Researcher: One leucine stands out on this target. It sits in a short helix, and side chains from two of the binder's loops converge on it. The target is a YgdI/YgdR family lipoprotein from Periweissella, and the binder is a nanobody. Here are the sequences, each numbered straight through from its first residue.
Target: MLKKLLLIPLAATSGLLLAGCGSSTLDGSYKGHLNLIGTRSTETLEFNGHHVTALQNGAKTGETGTYVLNGKQVKLNIDNAHMTFNVTNHGNDLVVTDADGIKALAHGTPYLKIAGQ
Starting binder: QVQLVESGGGLVQPGGSLRLSCAASGFISSIDGMAWFRQAPGKEREGVSWLNIGTGKTTYVDSVKDRFTISRHNANNTVYLQMNMLKPEDTAIYYCAALKARYEDGGFDITAYWGQGTQVTVSS

Predicted complex (target, then binder):
């Protein structure tokens, strides 16, 4: 395509877009595979703005949660369940570093970003 | 193979204390965590407390936080649950679990080995 970015060398809109990028957020979805005492599931974490939603096997499992991104550390809370991750692999991996309950044993487990998201 | 034997259950008045013990034997060095679960009449088995053997970190459900303490004694391969300020809603069969974690094919797998359980009854 030759859609010259005709507006770019220019536009005050370009400057406004740069000024609008002040918040640290994640975008897209990350997938992990879990077998917790015989219960197999695929857990997807969908990040949109400052909110995160958990899906198990493609179905939303509860309320939309919140998260905080501080440097490379993500701390999330969904239905009073807390998890902490390190963001690695250029933003493509969320690696579990802490969690409530049985998932505390999941240290080192990667949730992998879904392609195109 | 891991074998687990719970003890220390019994009848206690509200506000009382009990200490549950879980003696573990077998291939204990291959276990990644220890946990206590409970099952009240007519309810599903639920987790109560977890101990990560590698890090020493402990975790509790909110309903028992600050009342229950999970601990481990390496010399005896024994895990304890100290239960203080007991309430009637703590009445249940308490199960010790040894937890083994594995990572395969990009996934996380936890297998549990269960004891037979010990009854705790909190009643006037």
């Amino acid at each position: 395509m030759l859609k010259k970015l005709l507006l770019i060398p220019l536009a005050a809109t370009s400057g406004l877009l740069l000024a609008g990028c002040g918040s640290s957020t994640l975008d897209g979805s990350y997938k992990g595979h879990l077998n917790l005492i015989g219960t197999r599931s695929t857990e997807t974490l969908e990040f949109n703005g400052h909110h995160v939603t958990a899906l198990q096997n493609g179905a939303k499992t509860g309320e939309t949660g919140t998260y905080v991104l501080n440097g490379k550390q993500v701390k999330l809370n969904i239905d009073n369940a807390h998890m902490t991750f390190n963001v690695t692999n250029h933003g493509n991996d969320l690696v579990v570093t802490d969690a409530d309950g049985i998932k505390a044993l999941a240290h080192g487990t990667p949730y992998l970003k879904i392609a195109g998201q | 193979q891991v074998q687990l034997v719970e003890s220390g259950g019994g009848l206690v008045q509200p506000g009382g204390s009990l200490r549950l013990s879980c003696a573990a034997s077998g291939f204990i060095s291959s276990i990644d965590g220890m946990a206590w679960f409970r099952q009240a009449p007519g309810k599903e088995r639920e987790g109560v407390s977890w101990l990560n053997i590698g890090t020493g970190k402990t975790t509790y459900v909110d309903s028992v936080k600050d009342r229950f303490t999970i601990s481990r004694h390496n010399a005896n391969n024994t895990v304890y649950l100290q239960m203080n300020m007991l309430k009637p809603e703590d009445t249940a069969i308490y199960y010790c679990a040894a937890l083994k974690a594995r990572y395969e094919d990009g996934g996380f797998d936890i297998t549990a080995y269960w004891g037979q359980g010990t009854q705790v009854t909190v009643s006037s």
That leucine is L105. What surrounds it?

Modeller: On the target, I102 and A104 share its helical stretch, with D98 to G101 just before them. Alongside runs a strand, H33 to L36, leading to I37. The binder's CDR3 pairs with that strand through its backbone at F108 and I110, while W50, N52 and T59 of CDR2 cover the region around the helix. The structures and the affinity changes are all computed, not measured, and could be mistaken.

Researcher: Trial 1 is a single replacement in CDR3, G106N. What does it do?

Modeller: It is expected to leave affinity about where it was, so the starting design remains the running best. The binder's G106 only grazes H33 and P110 on the target. N106 rests against L112 instead. A polar side chain beside a leucine probably adds little.

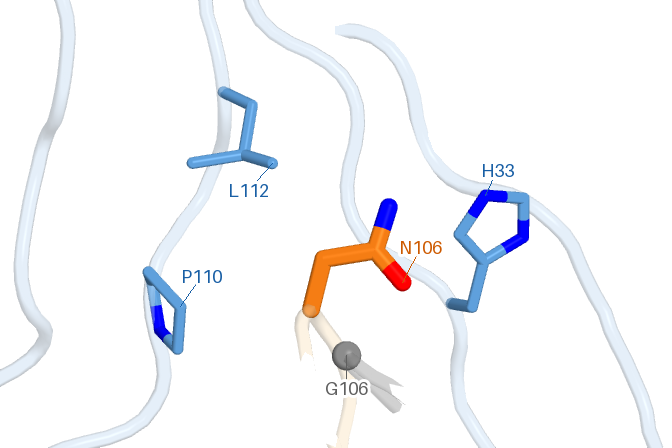
Close-up of G106N, with the old side chain in gray, the new one in orange and the target's H33, P110 and L112 in blue. In every panel, a dashed line is a polar contact in that particular model; the text counts only contacts that most of the models share.

Researcher: Trial 2 combines T59I in CDR2 with G107Y and D109E in CDR3. How does the set fare?

Modeller: No real change in affinity is expected, and the running best stays. I59 touches the target's G101 where T59 touched D100. Y107 reaches H33, L34 and R40, which G107 hardly does. E109 still lies against N35 but loses the hydrogen bond D109 makes to it. Gains and losses may offset each other, though the trial can't separate them.

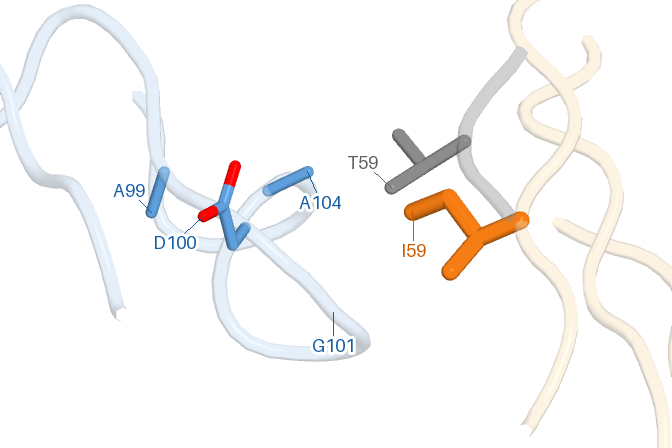
Close-up of T59I, with the target's A99, D100, G101 and A104.

Researcher: Trial 3 takes the CDR2 tryptophan: W50Q.

Modeller: This replacement is expected to reduce affinity, and it is not kept. W50 lies against G101 and I102 of the target, whereas Q50 has no clearly predicted position there. The likely cost is a broad aromatic surface, which a smaller polar side chain can't replace.

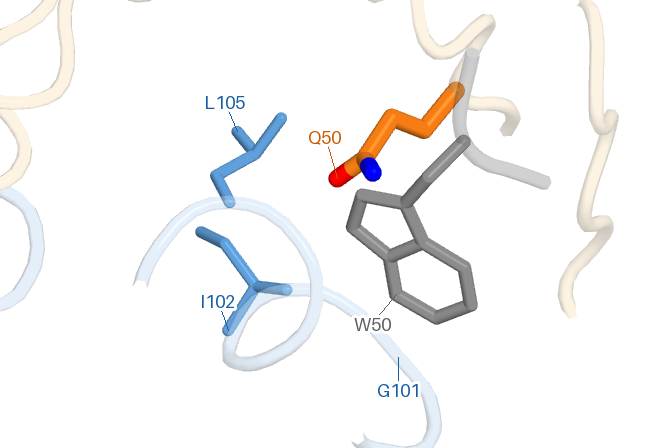
Close-up of W50Q, with the target's G101, I102 and L105.

Researcher: Trial 4 changes two neighbours in CDR3, F108I and D109T.

Modeller: Together they are expected to enhance affinity greatly, and the pair becomes the running best. Residue 108 keeps its backbone hydrogen bonds to the target's H33 and N35. I108 touches only A106 and T109, while F108 also reached L34, L36 and L105. T109 still meets N35, without D109's hydrogen bond. Y103 gains contact with H107 and G108. The listed contacts don't readily explain so large a gain, nor show which replacement drives it.

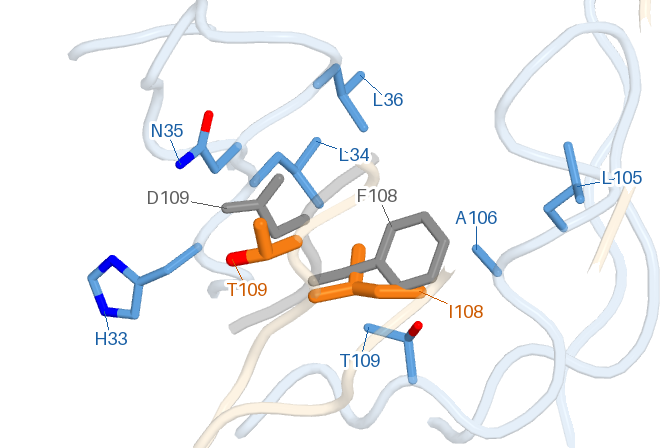
Close-up of F108I and D109T, with the target's H33, L34, N35, L36, L105, A106 and T109.

Researcher: From that design, trial 5 pairs N52D in CDR2 with L99I in CDR3.

Modeller: The pair is expected to reduce affinity, so the running best holds. In that design the side chain of N52 hydrogen-bonds to the backbone of the target's A104. D52 loses this and touches L105 instead. I99 keeps L99's contact with L105. T59 also loses its hydrogen bond to the backbone of G101. Those lost polar contacts are a plausible cause, but the two replacements can't be told apart.

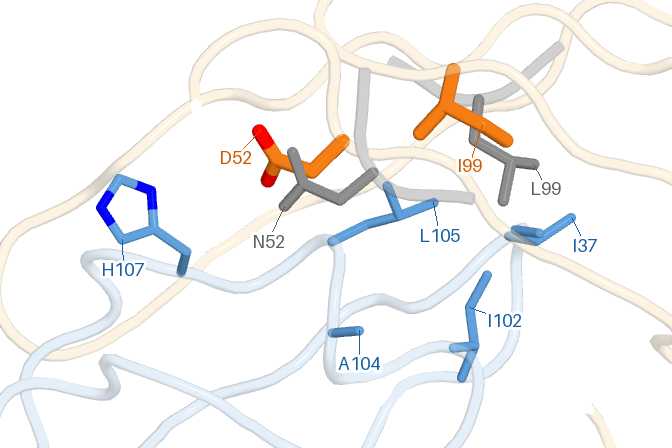
Close-up of N52D and L99I, with the target's I37, I102, A104, L105 and H107.

Researcher: Trial 6 has three parts: D32F in CDR1, T59E in CDR2 and G106M in CDR3.

Modeller: Affinity is expected to fall, and none of the three is carried forward. F32 only brushes L105, as D32 did. M106 gains contact with K31, H33 and L112 of the target. E59, however, gives up T59's contact with D100 and its bond to the G101 backbone, and lies near D98. Two negative charges so close probably repel, though the trial doesn't isolate that effect.

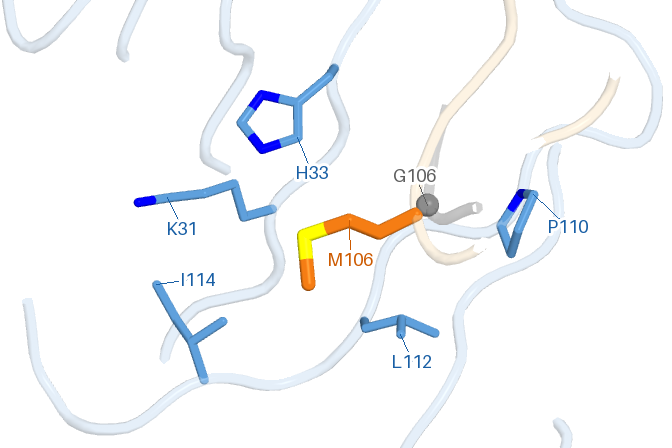
Close-up of G106M, with the target's K31, H33, P110, L112 and I114.

Researcher: Trial 7 joins W50H in CDR2 to G107L in CDR3.

Modeller: The combination is expected to reduce affinity, and the running best is unchanged. H50 leaves G101 and I102 and touches L105. L107 gains H33, L34, N35 and R40, but Y103 loses its contacts with H107 and G108. As with Q50, the smaller side chain gives up the tryptophan's contacts, which may outweigh what L107 adds.

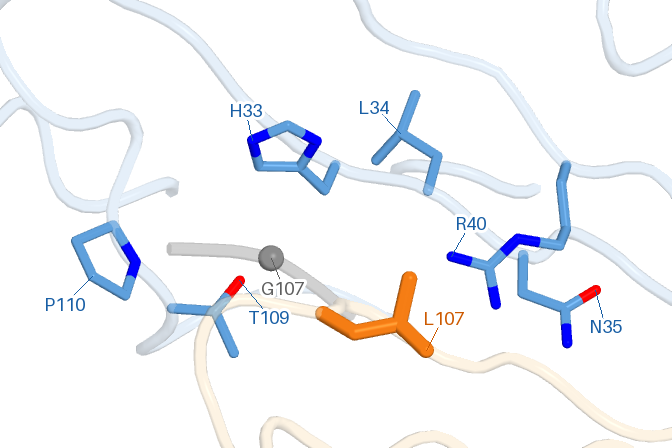
Close-up of G107L, with the target's H33, L34, N35, R40, T109 and P110.

Researcher: Trial 8 puts a charge in the middle of CDR3, with I108R.

Modeller: That is expected to reduce affinity severely, and I108 stays. R108 keeps the backbone pairing with H33 and N35 and the contacts with A106 and T109. Its side chain even adds hydrogen bonds to the backbone of L105 and H107. Y103, though, loses H107 and T109. A charged side chain in such a largely nonpolar spot probably costs more than the new bonds return.

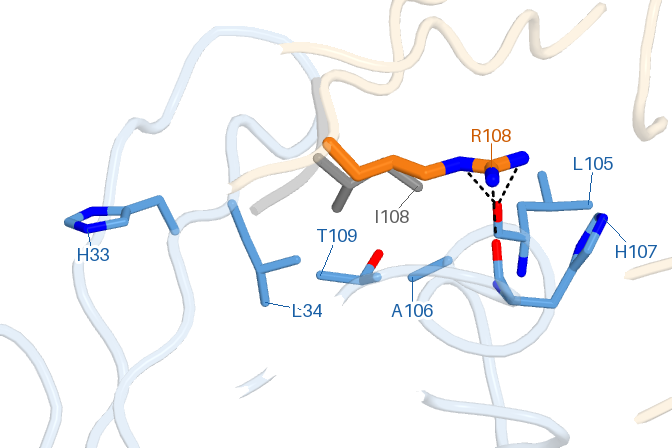
Close-up of I108R, with the target's H33, L34, L105, A106, H107 and T109.

Researcher: Trial 9 swaps a charged CDR2 residue for a greasy one: K57L.

Modeller: It is expected to reduce affinity, so K57 is retained. The lysine forms a salt bridge with the target's D98, and L57 only skims that residue. Losing the attraction between opposite charges is the likely reason.

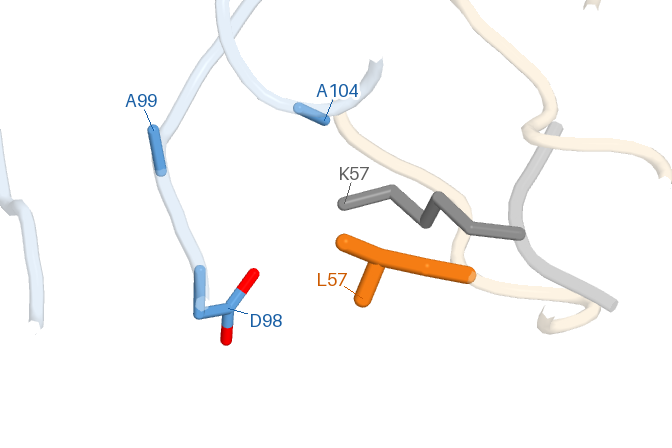
Close-up of K57L, with the target's D98, A99 and A104.

Researcher: Trial 10 makes three replacements: G33A in CDR1, plus I108L and T109D in CDR3.

Modeller: The set is expected to reduce affinity greatly, and the running best stands. On paper the new side chains do well: A33 meets L105, L108 adds L34, and D109 regains a hydrogen bond to N35. Elsewhere, N52 loses its bond to the A104 backbone, and Y103 loses G108 and T109. Those losses may contribute, but they hardly account for the size of the drop, and no single replacement can be blamed.

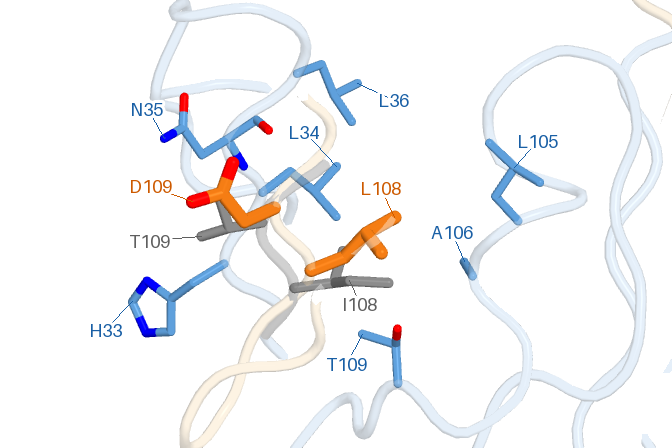
Close-up of I108L and T109D, with the target's H33, L34, N35, L36, L105, A106 and T109.

Researcher: Trial 11 tries T109D again, this time with N52L in CDR2.

Modeller: Affinity is expected to fall here too, and both residues revert. L52 touches A104 and L105 but can't make N52's side-chain hydrogen bond to the A104 backbone. D109 again bonds to N35. The lost bond at 52 is one likely cause, but the share due to D109 is unknown.

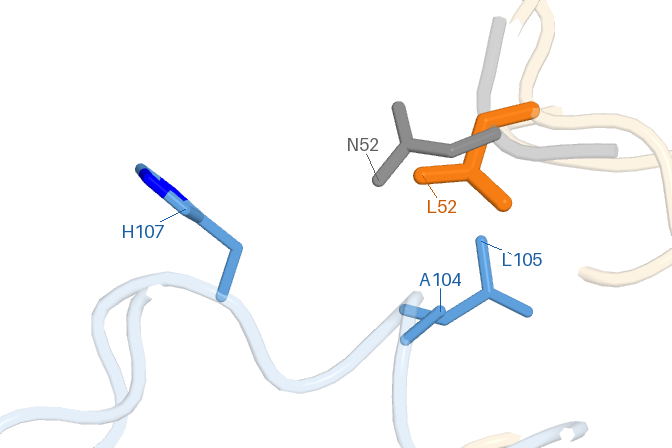
Close-up of N52L, with the target's A104, L105 and H107.

Researcher: Trial 12 makes two conservative replacements, T59S in CDR2 and I110L in CDR3.

Modeller: Affinity is expected to hold roughly steady, so the running best doesn't change. S59 keeps the side-chain bond to the G101 backbone, touching G101 rather than D100. L110 keeps the backbone bonds to N35 and I37 and the contacts with L36 and I102, and adds L105. Similar chemistry at both positions probably explains the small effect.

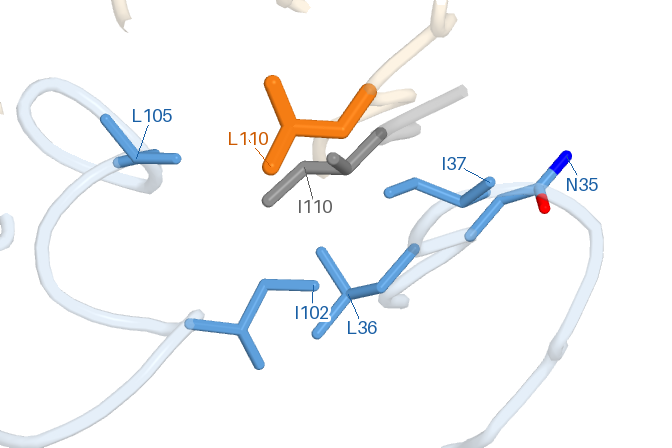
Close-up of I110L, with the target's N35, L36, I37, I102 and L105.

Researcher: Trial 13 is G107T alone, in CDR3.

Modeller: It is expected to enhance affinity, and T107 joins the running best. G107 offers the target almost nothing, while T107 lies against H33 and L34. I108 also gains L34, and Y103 gains P110. In exchange, N52 loses its bond to A104, and Y103 loses its contact and hydrogen bond with H107. A modest side chain filling in beside the strand is the likely benefit.

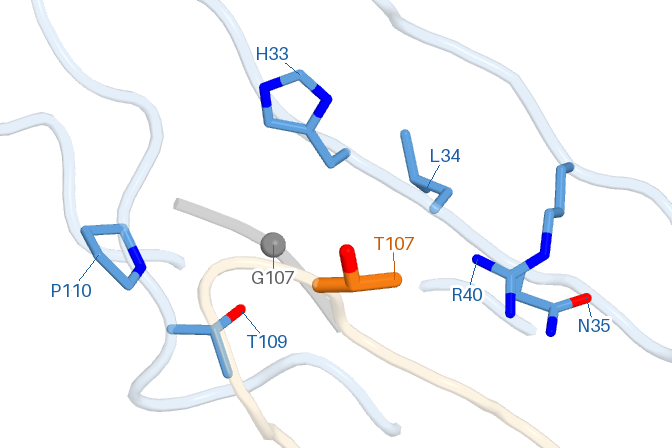
Close-up of G107T, with the target's H33, L34, N35, R40, T109 and P110.

Researcher: Trial 14 builds on that with G54D in CDR2, and Y103L and G106N in CDR3.

Modeller: The three are expected to enhance affinity further, and all become part of the running best. L103 keeps Y103's contacts with T109 and P110. N106 now meets P110, where G106 only brushed H33. Residue 54 has no steady contact with the target before or after. N52 also gains L105. The added contacts at 106 and 52 may help, but credit can't be divided among the three.

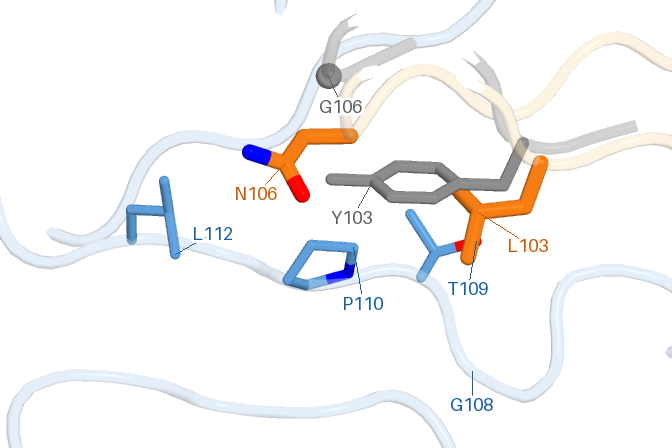
Close-up of Y103L and G106N, with the target's G108, T109, P110 and L112.

Researcher: Trial 15 enlarges a CDR2 residue, T59W.

Modeller: This is expected to reduce affinity, and T59 stays. W59 touches G101 but loses the contact with D100 and the side-chain bond to the G101 backbone. Around it, N52 loses L105, K57 loses its contact with D98, and D62 loses its hydrogen bond to N80. The tryptophan is probably too bulky for its neighbours to keep their places.

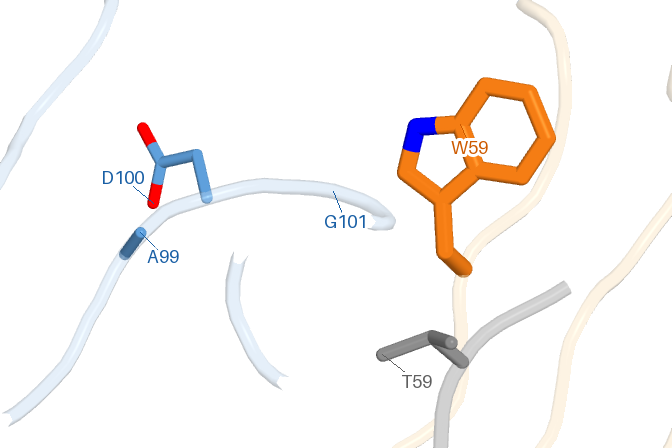
Close-up of T59W, with the target's A99, D100 and G101.

Researcher: Trial 16 puts a different aromatic there, T59Y, along with T109H in CDR3.

Modeller: The pair is expected to reduce affinity, and neither is adopted. Y59 touches D100 and G101 but lacks T59's bond to the G101 backbone. H109 gains a hydrogen bond to N35. Meanwhile W50 loses G101, L103 loses T109 and D62 loses N80. Bulk at 59 may again be disruptive, but H109 could share the blame.

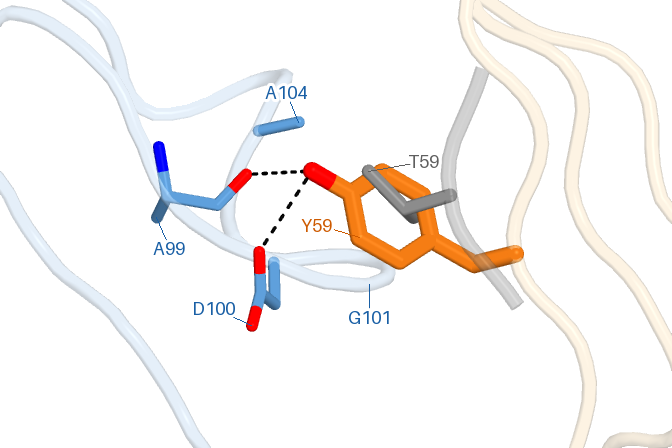
Close-up of T59Y, with the target's A99, D100, G101 and A104.

Researcher: Trial 17 trims one residue and extends another: I110V in CDR3 and G33S in CDR1.

Modeller: Together they are expected to reduce affinity sharply, and the running best survives. V110 keeps its backbone bonds to N35 and I37 but no longer reaches I102. S33 gains L105. N52 loses L105, and both T59 and D62 lose their hydrogen bonds. The shorter valine probably fills the greasy patch less well, though G33S may matter as much.

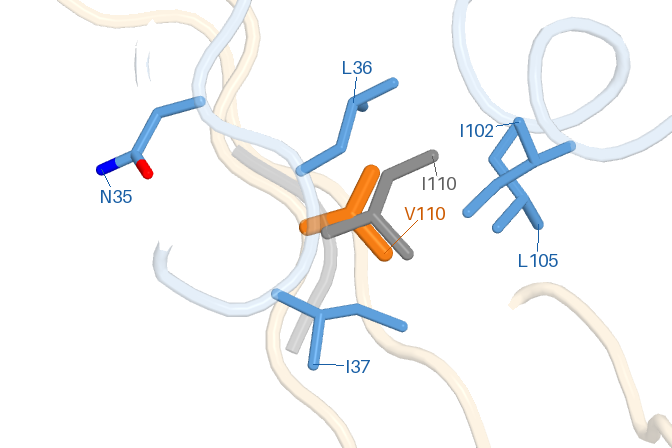
Close-up of I110V, with the target's N35, L36, I37, I102 and L105.

Researcher: Trial 18 is L99F, in CDR3.

Modeller: It is expected to reduce affinity greatly, and L99 remains. F99 holds L105 and adds I102, yet F37 loses I37, W50 loses I102 and N52 loses L105. The larger ring probably crowds out neighbours that were already well placed.

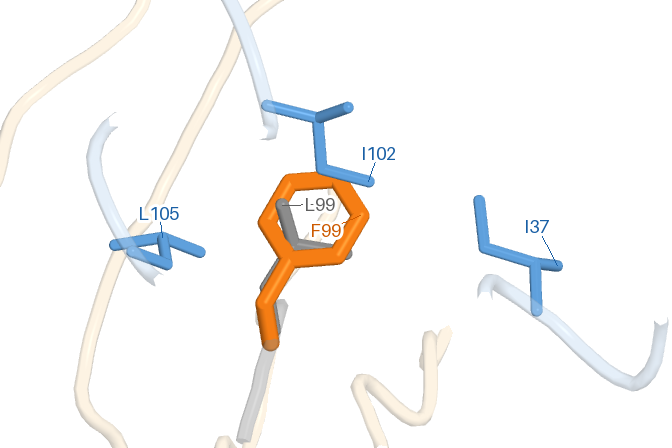
Close-up of L99F, with the target's I37, I102 and L105.

Researcher: So which design comes out on top?

Modeller: The one from trial 14. It carries G54D, Y103L, G106N, G107T, F108I and D109T, and its predicted affinity is far better than that of the starting design.
Final binder: QVQLVESGGGLVQPGGSLRLSCAASGFISSIDGMAWFRQAPGKEREGVSWLNIDTGKTTYVDSVKDRFTISRHNANNTVYLQMNMLKPEDTAIYYCAALKARLEDNTITITAYWGQGTQVTVSS

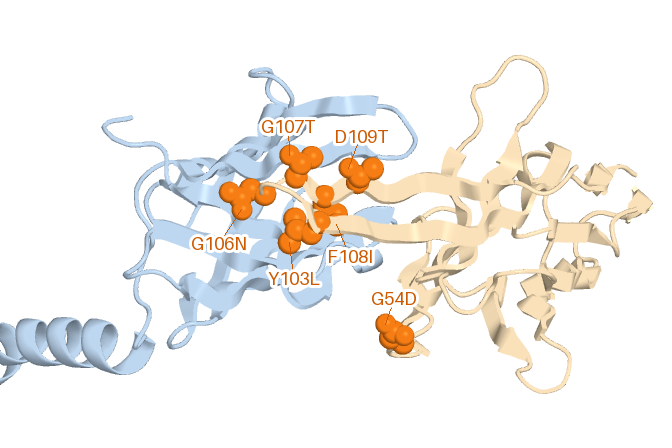
The whole final complex, with the target in pale blue, the binder in pale orange and the side chains that differ from the start as orange spheres.

Researcher: What does this target want from a binder?

Modeller: The predictions favor a nonpolar core around I102 and L105, framed by a few precise polar contacts. W50 should stay a broad aromatic, since glutamine alone lowers predicted affinity and histidine falls in a pair. Position 99 wants leucine: phenylalanine is much worse, and isoleucine falls in a pair. Position 110 suits isoleucine, with leucine apparently tolerated and valine doubtful.

Along the strand, 108 favors isoleucine and should not carry arginine's charge. T107 helps on its own. T109 looks better than aspartate, and N106 and L103 belong to the best design, but none of these three has its benefit isolated.

Near the acidic stretch, K57 should keep its positive charge for D98. Position 59 wants a small hydroxyl side chain: tryptophan hurts, and glutamate and tyrosine both sit in losing sets. N52 looks worth keeping, as do the glycine at 33 and its small size, though their replacements were never tested alone.

Above all, avoid judging a replacement by its own new contacts. R108 and F99 both gain some, and both are predicted to weaken binding badly.